A lone tyrosine stood on one helix of the site, surrounded by aliphatic, polar and charged side chains. The target was a DNA-binding helix-turn-helix protein from Capnocytophaga, possibly just one domain of it, and the binder was a 124-residue nanobody.

Target sequence: MNNNEILERIKKIRNLRGVKQEYIALQMGMSQSTYSKIENGNQKLTFEVIEKIADVLNIPINHLTQKGIQIIL

Starting nanobody: QVQLVESGGGLVQAGDSLRLACAASGIAVSDIAVGWFRQAPGKEREYIARIELFSGRTYYADSVKGRYTISRDNAKNTAYLQMNSLKPEDTANYYCAALPRGNVLRGLFDYPYWGQGTQVTVSS

In silico complex, binder last:
Amino acid sequence: MNNNEILERIKKIRNLRGVKQEYIALQMGMSQSTYSKIENGNQKLTFEVIEKIADVLNIPINHLTQKGIQIIL
Amino acid sequence: QVQLVESGGGLVQAGDSLRLACAASGIAVSDIAVGWFRQAPGKEREYIARIELFSGRTYYADSVKGRYTISRDNAKNTAYLQMNSLKPEDTANYYCAALPRGNVLRGLFDYPYWGQGTQVTVSS
């Protein structure tokens, strides 16, 4: 999957789970504005960042990175 | 159904080590993300450490970094907090908390399961 597809999936799962950007940013040790730039594609998306986001959302990393995975409500 | 029971607290002297245990029942410790917290008299509850379910990454508050180590022992169904170089400032009631697979935190203290706490007292 490309970075835009991963970012869309992150945003969808975060919203479905009712998780605020502020909380993810806190858990990652960054400001909410920095996290927002990452989630909106305005900053670099590294594998380490993707893995940390998956940890905060309490999901396996392949739920964010694997093609064809269905997001279950 | 899910229950957490802390143990290993006690009275120790500054510089001593203690290992706290968080025994889980009703769920496998390999299926939970574990957090450790403490509350000193007259203070708000403080986050001190956590271990993530899937990556196994560990995080520590600055106040305990380098002195505390969180771990899991799947065979004993128990999470641990190893506390070294204890200081009088570490005196508090210590709690473990669990976030099972399939759950997500929405806030810092929004864990669905908590233990009853174990007291650690560090004298000078």
């Amino acid at each position: 999957m490309n970075n835009n597809e991963i970012l869309e999936r992150i945003k969808k799962i975060r919203n479905l789970r009712g998780v605020k950007q502020e909380y993810i940013a806190l858990q990652m040790g960054m400001s909410q504005s920095t996290y927002s730039k990452i989630e909106n594609g305005n900053q670099k998306l590294t594998f380490e960042v993707i893995e940390k986001i998956a940890d905060v959302l309490n999901i396996p990393i392949n739920h964010l990175t694997q093609k064809g995975i269905q997001i279950i409500l | 159904q899910v229950q957490l029971v802390e143990s290993g607290g006690g009275l120790v002297q500054a510089g001593d080590s203690l290992r706290l245990a968080c025994a889980a029942s009703g769920i496998a410790v390999s299926d939970i993300a574990v957090g450790w917290f403490r509350q000193a008299p007259g203070k708000e509850r403080e986050y001190i450490a956590r271990i993530e379910l899937f990556s196994g990454r560990t995080y520590y508050a600055d106040s305990v970094k380098g002195r505390y180590t969180i771990s899991r022992d799947n065979a004993k169904n128990t999470a641990y907090l190893q506390m070294n170089s204890l200081k009088p400032e570490d005196t508090a009631n210590y709690y473990c908390a669990a976030l099972p697979r399939g759950n997500v935190l929405r806030g810092l203290f929004d864990y669905p399961y908590w233990g009853q706490g174990t007291q650690v007292t560090v004298s000078s």

All structures and outcomes here were computed, with no affinity ever measured. Residues are numbered sequentially along each chain, not by an antibody scheme.

At the outset, the nanobody's CDR2 reached target Gln27, the acidic pair Glu51 and Asp55, and the loop from Asn58 to Pro60. CDR3 lay against target Arg17, Val19, Tyr23, Leu57 and Asn58. Each round mutated the working design, meaning the best one so far, and was judged against it.

Round 1 introduced p.Ser55Arg in CDR2, which was predicted to destabilize the complex. The serine had rested against target Glu51 and hydrogen-bonded to target Asp55. Arginine might seem a natural partner for those acids, but the variant could not be placed reliably, perhaps because the long side chain did not fit. The starting design stayed.

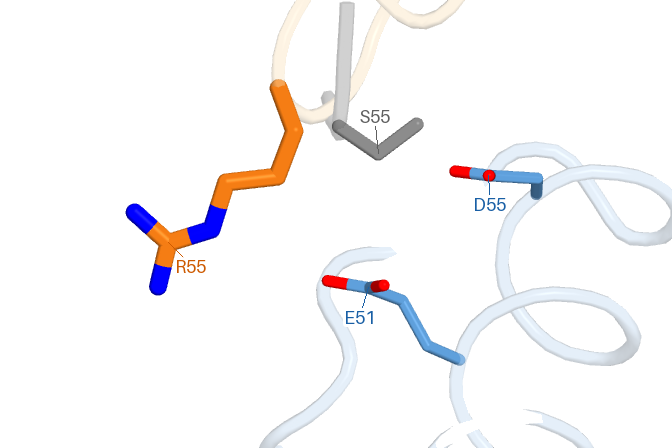
p.Ser55Arg laid onto the earlier pose beside target Glu51 and Asp55, with the old side chain gray, the new one orange and target residues blue. These views use one predicted model apiece and draw its polar contacts as dashes; only those that persist from model to model count as bonds in the text.

With p.Asn103Leu in CDR3, round 2 gave a nanobody more likely to bind, by the model, and it became the working design. Leucine kept the backbone hydrogen bond to target Asn58, and the backbone of neighbouring Gly102 gained one to target Arg17. The benefit may have come from a better-seated loop.

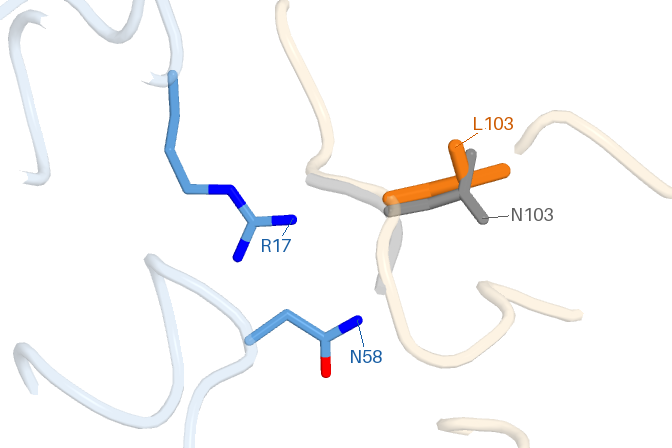
p.Asn103Leu with target Arg17 and Asn58.

Round 3 tried p.Leu105Phe, also in CDR3, and the modelled complex was destabilized. The leucine had only grazed target Tyr23 and Gln27. A ring could in principle have stacked on the tyrosine, but no dependable pose emerged to explain the setback, and leucine stayed.

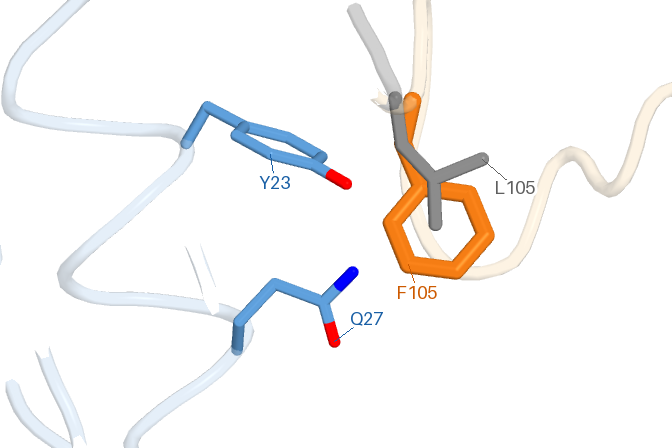
p.Leu105Phe with target Tyr23 and Gln27.

Round 4 paired p.Leu105Tyr with p.Phe109Asn in CDR3, and together they were predicted to stabilize the complex. Tyr105 packed against target Tyr23. Asn109 hydrogen-bonded through both backbone and side chain to target Gln27, which the phenylalanine had merely brushed, and binder Arg50 gained a bond to the Gln27 backbone. Amides pair readily, though neither mutation could be credited separately. Both were kept.

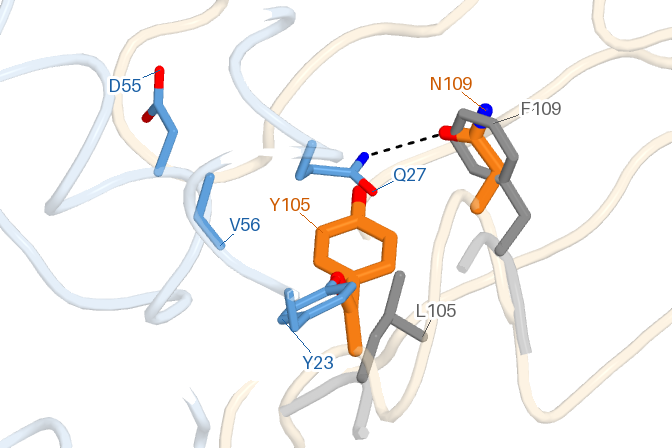
p.Leu105Tyr and p.Phe109Asn with target Tyr23, Gln27, Asp55 and Val56.

In round 5, p.Tyr105Phe and p.Leu108Ile made binding far less likely, by the model, and were dropped. Tyr105 had lain against target Tyr23, and Leu108 against target Leu26 and Gln27. Removing a hydroxyl and moving a branch point look conservative, yet the binder no longer docked convincingly. Both designs with Phe105 had now fared poorly, although the isoleucine may have contributed here.

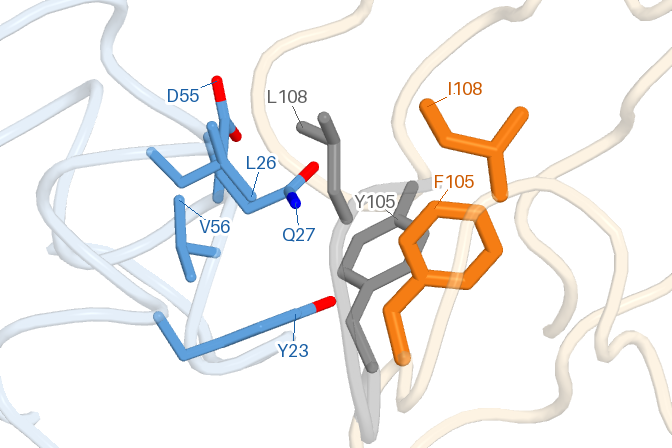
p.Tyr105Phe and p.Leu108Ile with target Tyr23, Leu26 and Gln27.

Round 6 combined p.Val34Met in CDR1, p.Glu52Ser in CDR2 and p.Tyr105Leu, for a predicted stabilization that carried all three forward. Position 34 made no lasting target contact before or after, and Leu105 still met target Tyr23. Binder Glu52 had pressed against target Asp55, acid against acid. Serine hydrogen-bonded to it instead, and binder Tyr59 now bonded and packed there too. At target Gln27, Arg50 gained a hydrogen bond while Asn109 lost its bonds. Relief of charge repulsion was a plausible explanation, but was not isolated.

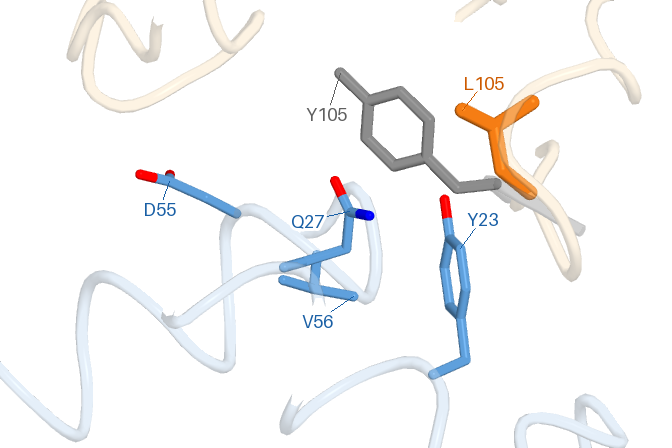
p.Tyr105Leu with target Tyr23, Gln27, Asp55 and Val56.

The mutations of round 7, p.Phe54Ile in CDR2 with p.Leu99Gly and p.Leu105Val in CDR3, were predicted to destabilize the complex severely. Binder Phe54 had covered target Asn58, Ile59 and Pro60, Leu99 had touched Asn58, and Leu105 had met Tyr23. Every replacement was smaller, so lost packing may explain why no credible pose remained. None was kept.

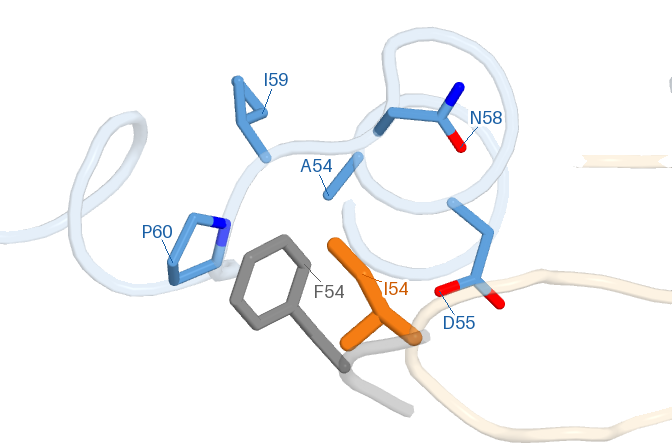
p.Phe54Ile with target Asn58, Ile59 and Pro60.

Round 8, with p.Arg50Gln in CDR2 and p.Leu99Phe, left the nanobody much less likely to bind in the model. Arg50 had been hydrogen-bonded to target Gln27, and Leu99 had rested on target Asn58. The variant sat differently, with Gln50 bonded to the backbone of target Ile61 and Phe99 against target Phe47. The shorter, neutral glutamine may have been unable to hold the original orientation, and the pair was discarded.

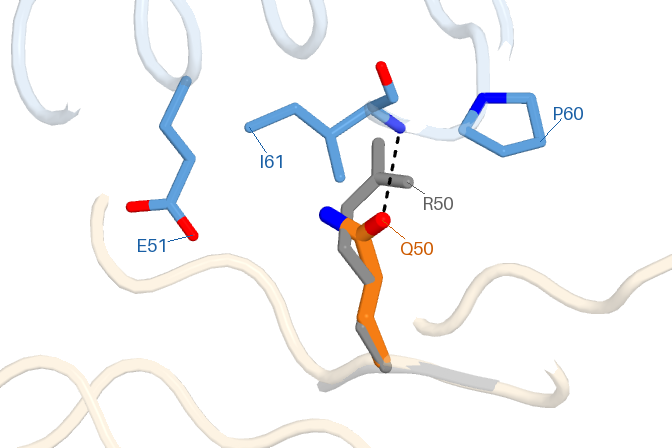
p.Arg50Gln with target Glu51, Pro60 and Ile61, the old binder laid onto the new pose.

Round 9 restored a starting residue through p.Asn109Phe, which stabilized the predicted complex and was retained. The asparagine no longer had a persistent target contact, the phenylalanine made none, and binder Leu108 lost its packing on target Tyr23. The contacts did not explain the gain.

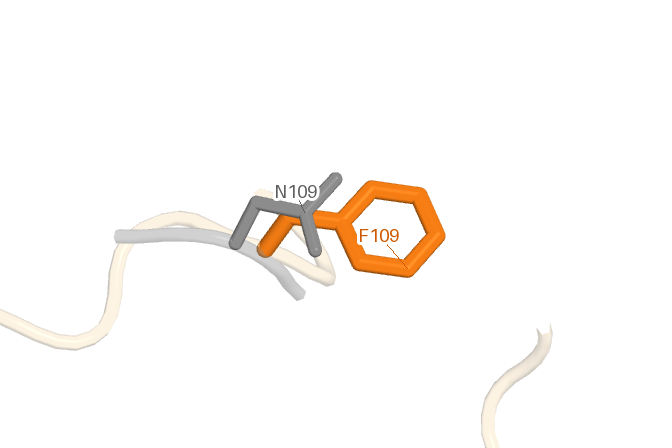
p.Asn109Phe, with no target residue near enough to be drawn.

Round 10 brought p.Ser55His together with p.Arg101Lys and p.Leu108Arg in CDR3, and the model made this design more likely to bind. Histidine kept the hydrogen bond to target Asp55, added one to the backbone of target Ile61, and packed against Glu51, Asp55, Pro60 and Ile61. Its compact polar ring apparently fitted where arginine had not. Where Leu108 had skimmed target Tyr23 and Gln27, Arg108 lay along Leu26 and bonded to its backbone and to Gln27, while binder Arg50 gave up its bond to the Gln27 side chain. Lys101, like the arginine before it, scarcely reached target Asn58. All three were adopted, their separate shares unknown.

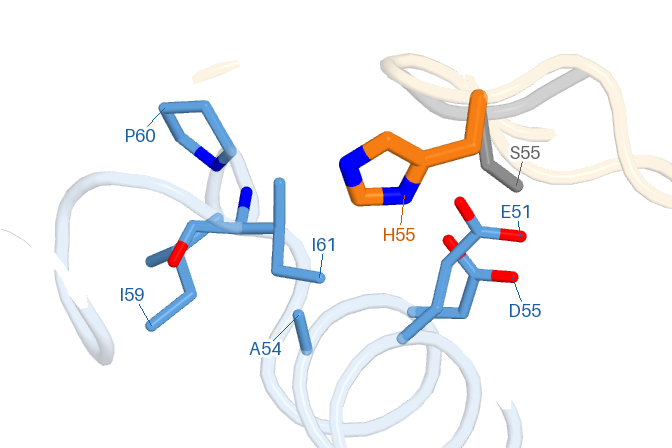
p.Ser55His with target Glu51, Asp55, Pro60 and Ile61.

In round 11, p.Ser52Thr was predicted to destabilize the complex. Threonine preserved serine's hydrogen bond and packing with target Asp55, but binder Tyr59 lost its hold on target Lys52 and Asp55. The extra methyl group may have displaced the tyrosine, and serine stayed.

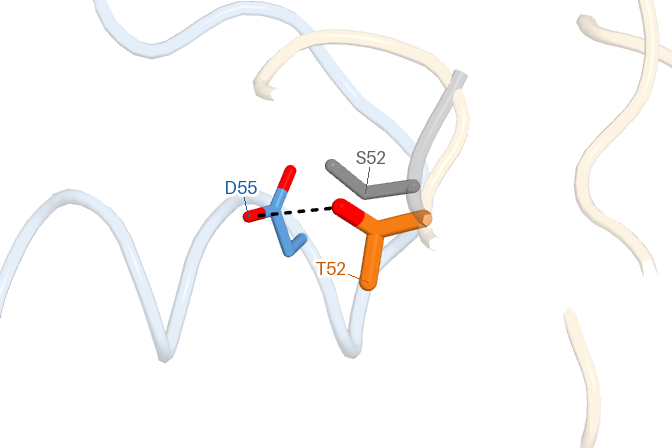
p.Ser52Thr with target Asp55.

Round 12 tested p.Gly102Asn in CDR3, which left predicted binding essentially unchanged. Both residues bonded to target Arg17 through the backbone, so the added amide seemed to offer nothing. The working design kept glycine.

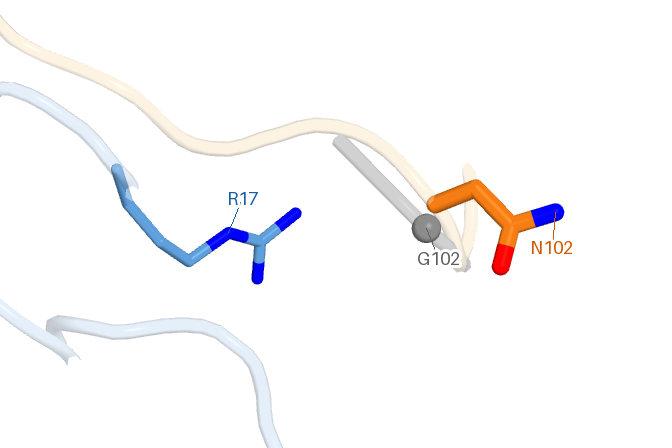
p.Gly102Asn with target Arg17.

With p.Gly107Phe and p.Arg108Tyr in CDR3, round 13 produced a design less likely to bind, by the model. Phe107 hardly touched target Tyr23, just like the glycine. Tyr108 packed on target Tyr23 and Leu26 and hydrogen-bonded to Glu22, but lacked arginine's bonds to the Leu26 backbone and Gln27. That looked a poor exchange, though Phe107 could also have been responsible. Neither was kept.

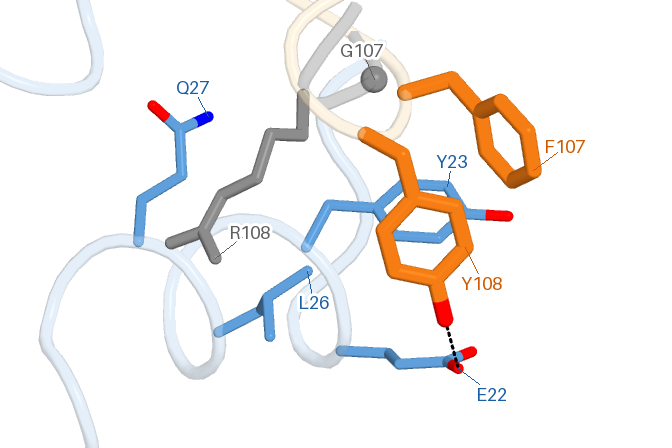
p.Gly107Phe and p.Arg108Tyr with target Glu22, Tyr23, Leu26 and Gln27.

Round 14 made p.Ser52Asn, and the predicted destabilization was large. Serine's snug hydrogen bond to target Asp55 gave way to a complex with no trustworthy pose. Asparagine can also donate to a carboxylate, so its size or geometry was the likelier problem. Serine again stayed.

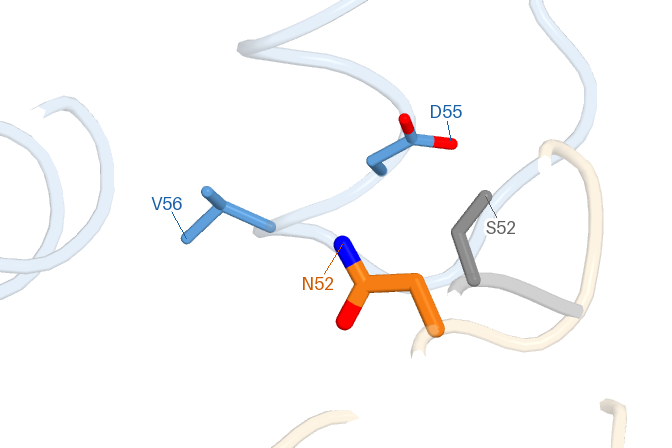
p.Ser52Asn with target Asp55 and Val56.

Round 15 reversed earlier changes with p.His55Ser, p.Leu103Asn and p.Arg108Leu, making binding much less likely in the model. Binder Ser55 kept contact with target Glu51 and Asp55 but not Pro60 or Ile61. Leu108 only skimmed target Tyr23 and Gln27, and Asn103 retained the backbone bond to target Asn58. Binder Arg50 recovered its bond to the Gln27 side chain, evidently too little to compensate. The reversions were rejected, supporting the replaced residues as a group.

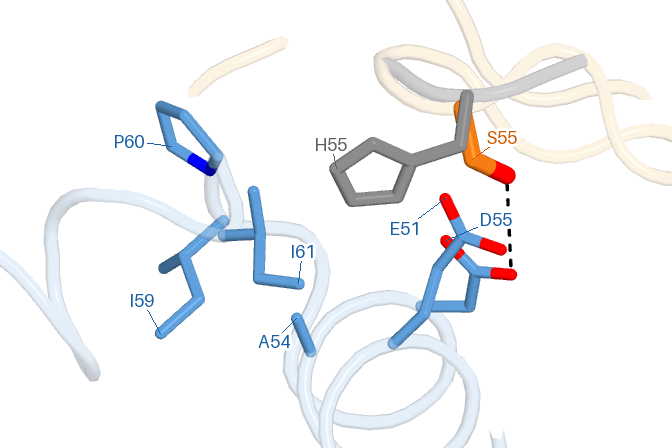
p.His55Ser with target Glu51, Asp55, Pro60 and Ile61.

In round 16, p.Arg50Tyr and p.Arg57Ile in CDR2, with p.Pro100Phe in CDR3, strongly destabilized the modelled complex. Arg50 had held target Gln27, Arg57 had formed salt bridges with target Glu48 and Glu51, and the Pro100 backbone had bonded to target Asn58. In an altered pose, Tyr50 met target Glu51 and Ile61, while Ile57 and Phe100 just grazed target Asp55 and Phe47, respectively. Losing so many polar anchors probably let the binder shift. All were discarded.

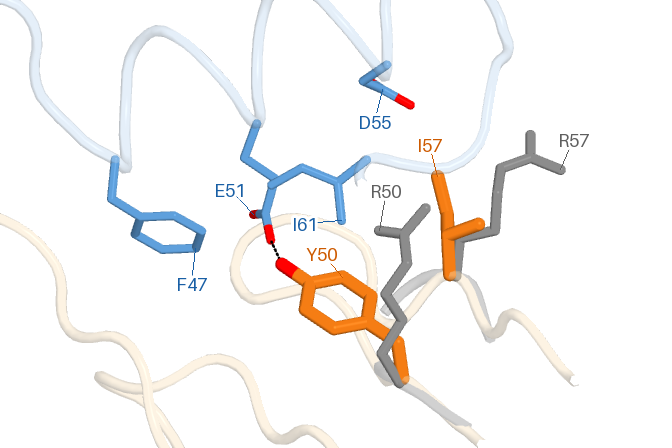
p.Arg50Tyr and p.Arg57Ile with target Phe47, Glu51, Asp55 and Ile61, the old binder laid onto the new pose.

Round 17 applied p.Arg50Gly along with p.Val104Ala and p.Gly107Arg in CDR3, and binding became far less likely, by the model. Gly50 lost target Gln27. Ala104 still touched target Arg17 but no longer reached the hydrophobic Val19 and Leu57, and Arg107 added nothing to the faint contact with target Tyr23. Binder Tyr59 also let go of target Lys52 and Asp55. A new salt bridge from binder Arg57 to Asp55 and packing of Arg108 on Tyr23 apparently could not offset this, and the working design stood.

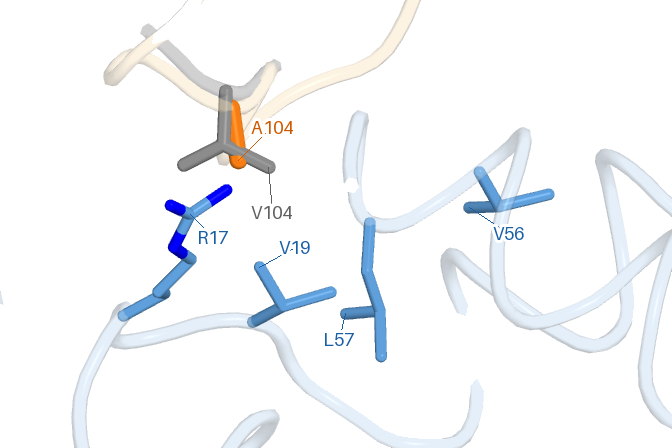
p.Val104Ala with target Arg17, Val19 and Leu57.

Round 18 made three hydrophobic swaps, p.Leu53Met and p.Phe54Leu in CDR2 plus p.Leu103Ile, which were predicted to destabilize the complex greatly. Leu53 had been marginal at target Asn58, Leu103 had bonded to it through the backbone, and Phe54 had spanned target Asn58 to Pro60. No reliable pose was found, and none was kept. As in round 7, losing the flat ring was a reasonable but unproven suspect.

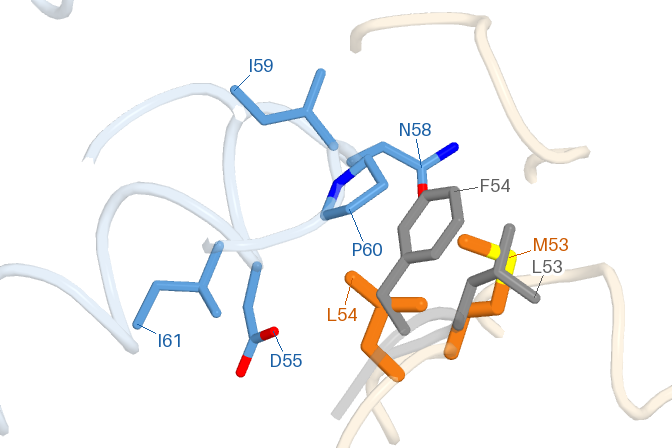
p.Leu53Met and p.Phe54Leu with target Asn58, Ile59 and Pro60.

For round 19, p.Ser52Ala, p.Gly102Leu and p.Leu105Asn gave a design far less likely to bind, by the model, and it was set aside. Alanine removed the hydroxyl that had bonded to target Asp55, leucine added bulk where the glycine backbone met target Arg17, and asparagine put a polar group in place of the leucine on target Tyr23. With the pose uncertain, the cost could not be apportioned.

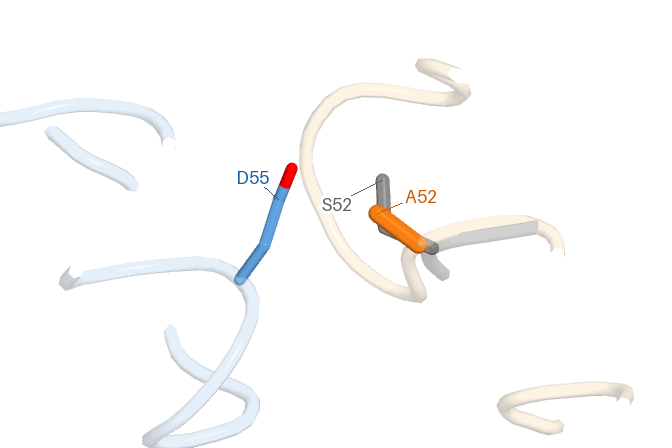
p.Ser52Ala laid onto the earlier pose beside target Asp55.

The best design overall was that of round 10, carrying p.Val34Met, p.Glu52Ser, p.Ser55His, p.Arg101Lys, p.Asn103Leu and p.Leu108Arg. Its interface was confidently predicted, and it was far more likely to bind than the starting nanobody, by the model.

Final nanobody: QVQLVESGGGLVQAGDSLRLACAASGIAVSDIAMGWFRQAPGKEREYIARISLFHGRTYYADSVKGRYTISRDNAKNTAYLQMNSLKPEDTANYYCAALPKGLVLRGRFDYPYWGQGTQVTVSS

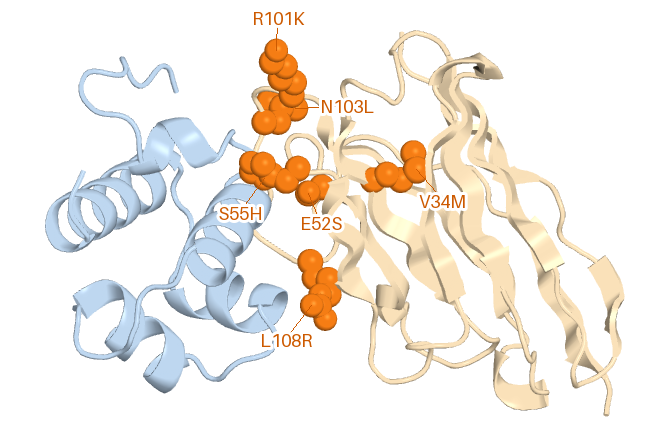
The whole final complex, with the target pale blue, the binder pale orange and the side chains that differ from the start as orange spheres.

The predictions favored hydrogen-bond donors around target Asp55: a small serine at binder position 52, histidine at 55 and tyrosine at 59. Binder Arg57 complemented target Glu48 and Glu51, Phe54 covered the target's Asn58 to Pro60 loop, and the long donors Arg50 and Arg108 held the helix at target Leu26 and Gln27. CDR3 supplied backbone bonds to target Arg17 and Asn58, with leucine preferred to asparagine at 103, valine at 104 against target Val19 and Leu57, and leucine or tyrosine at 105 against target Tyr23.

Single mutations argued against threonine or asparagine at binder position 52, arginine at 55 and phenylalanine at 105. On the weaker evidence of combined mutations, the predictions also disfavored an acid facing target Asp55, replacing Arg50, Phe54 or Arg108, and trimming the hydrophobic side chains of CDR3.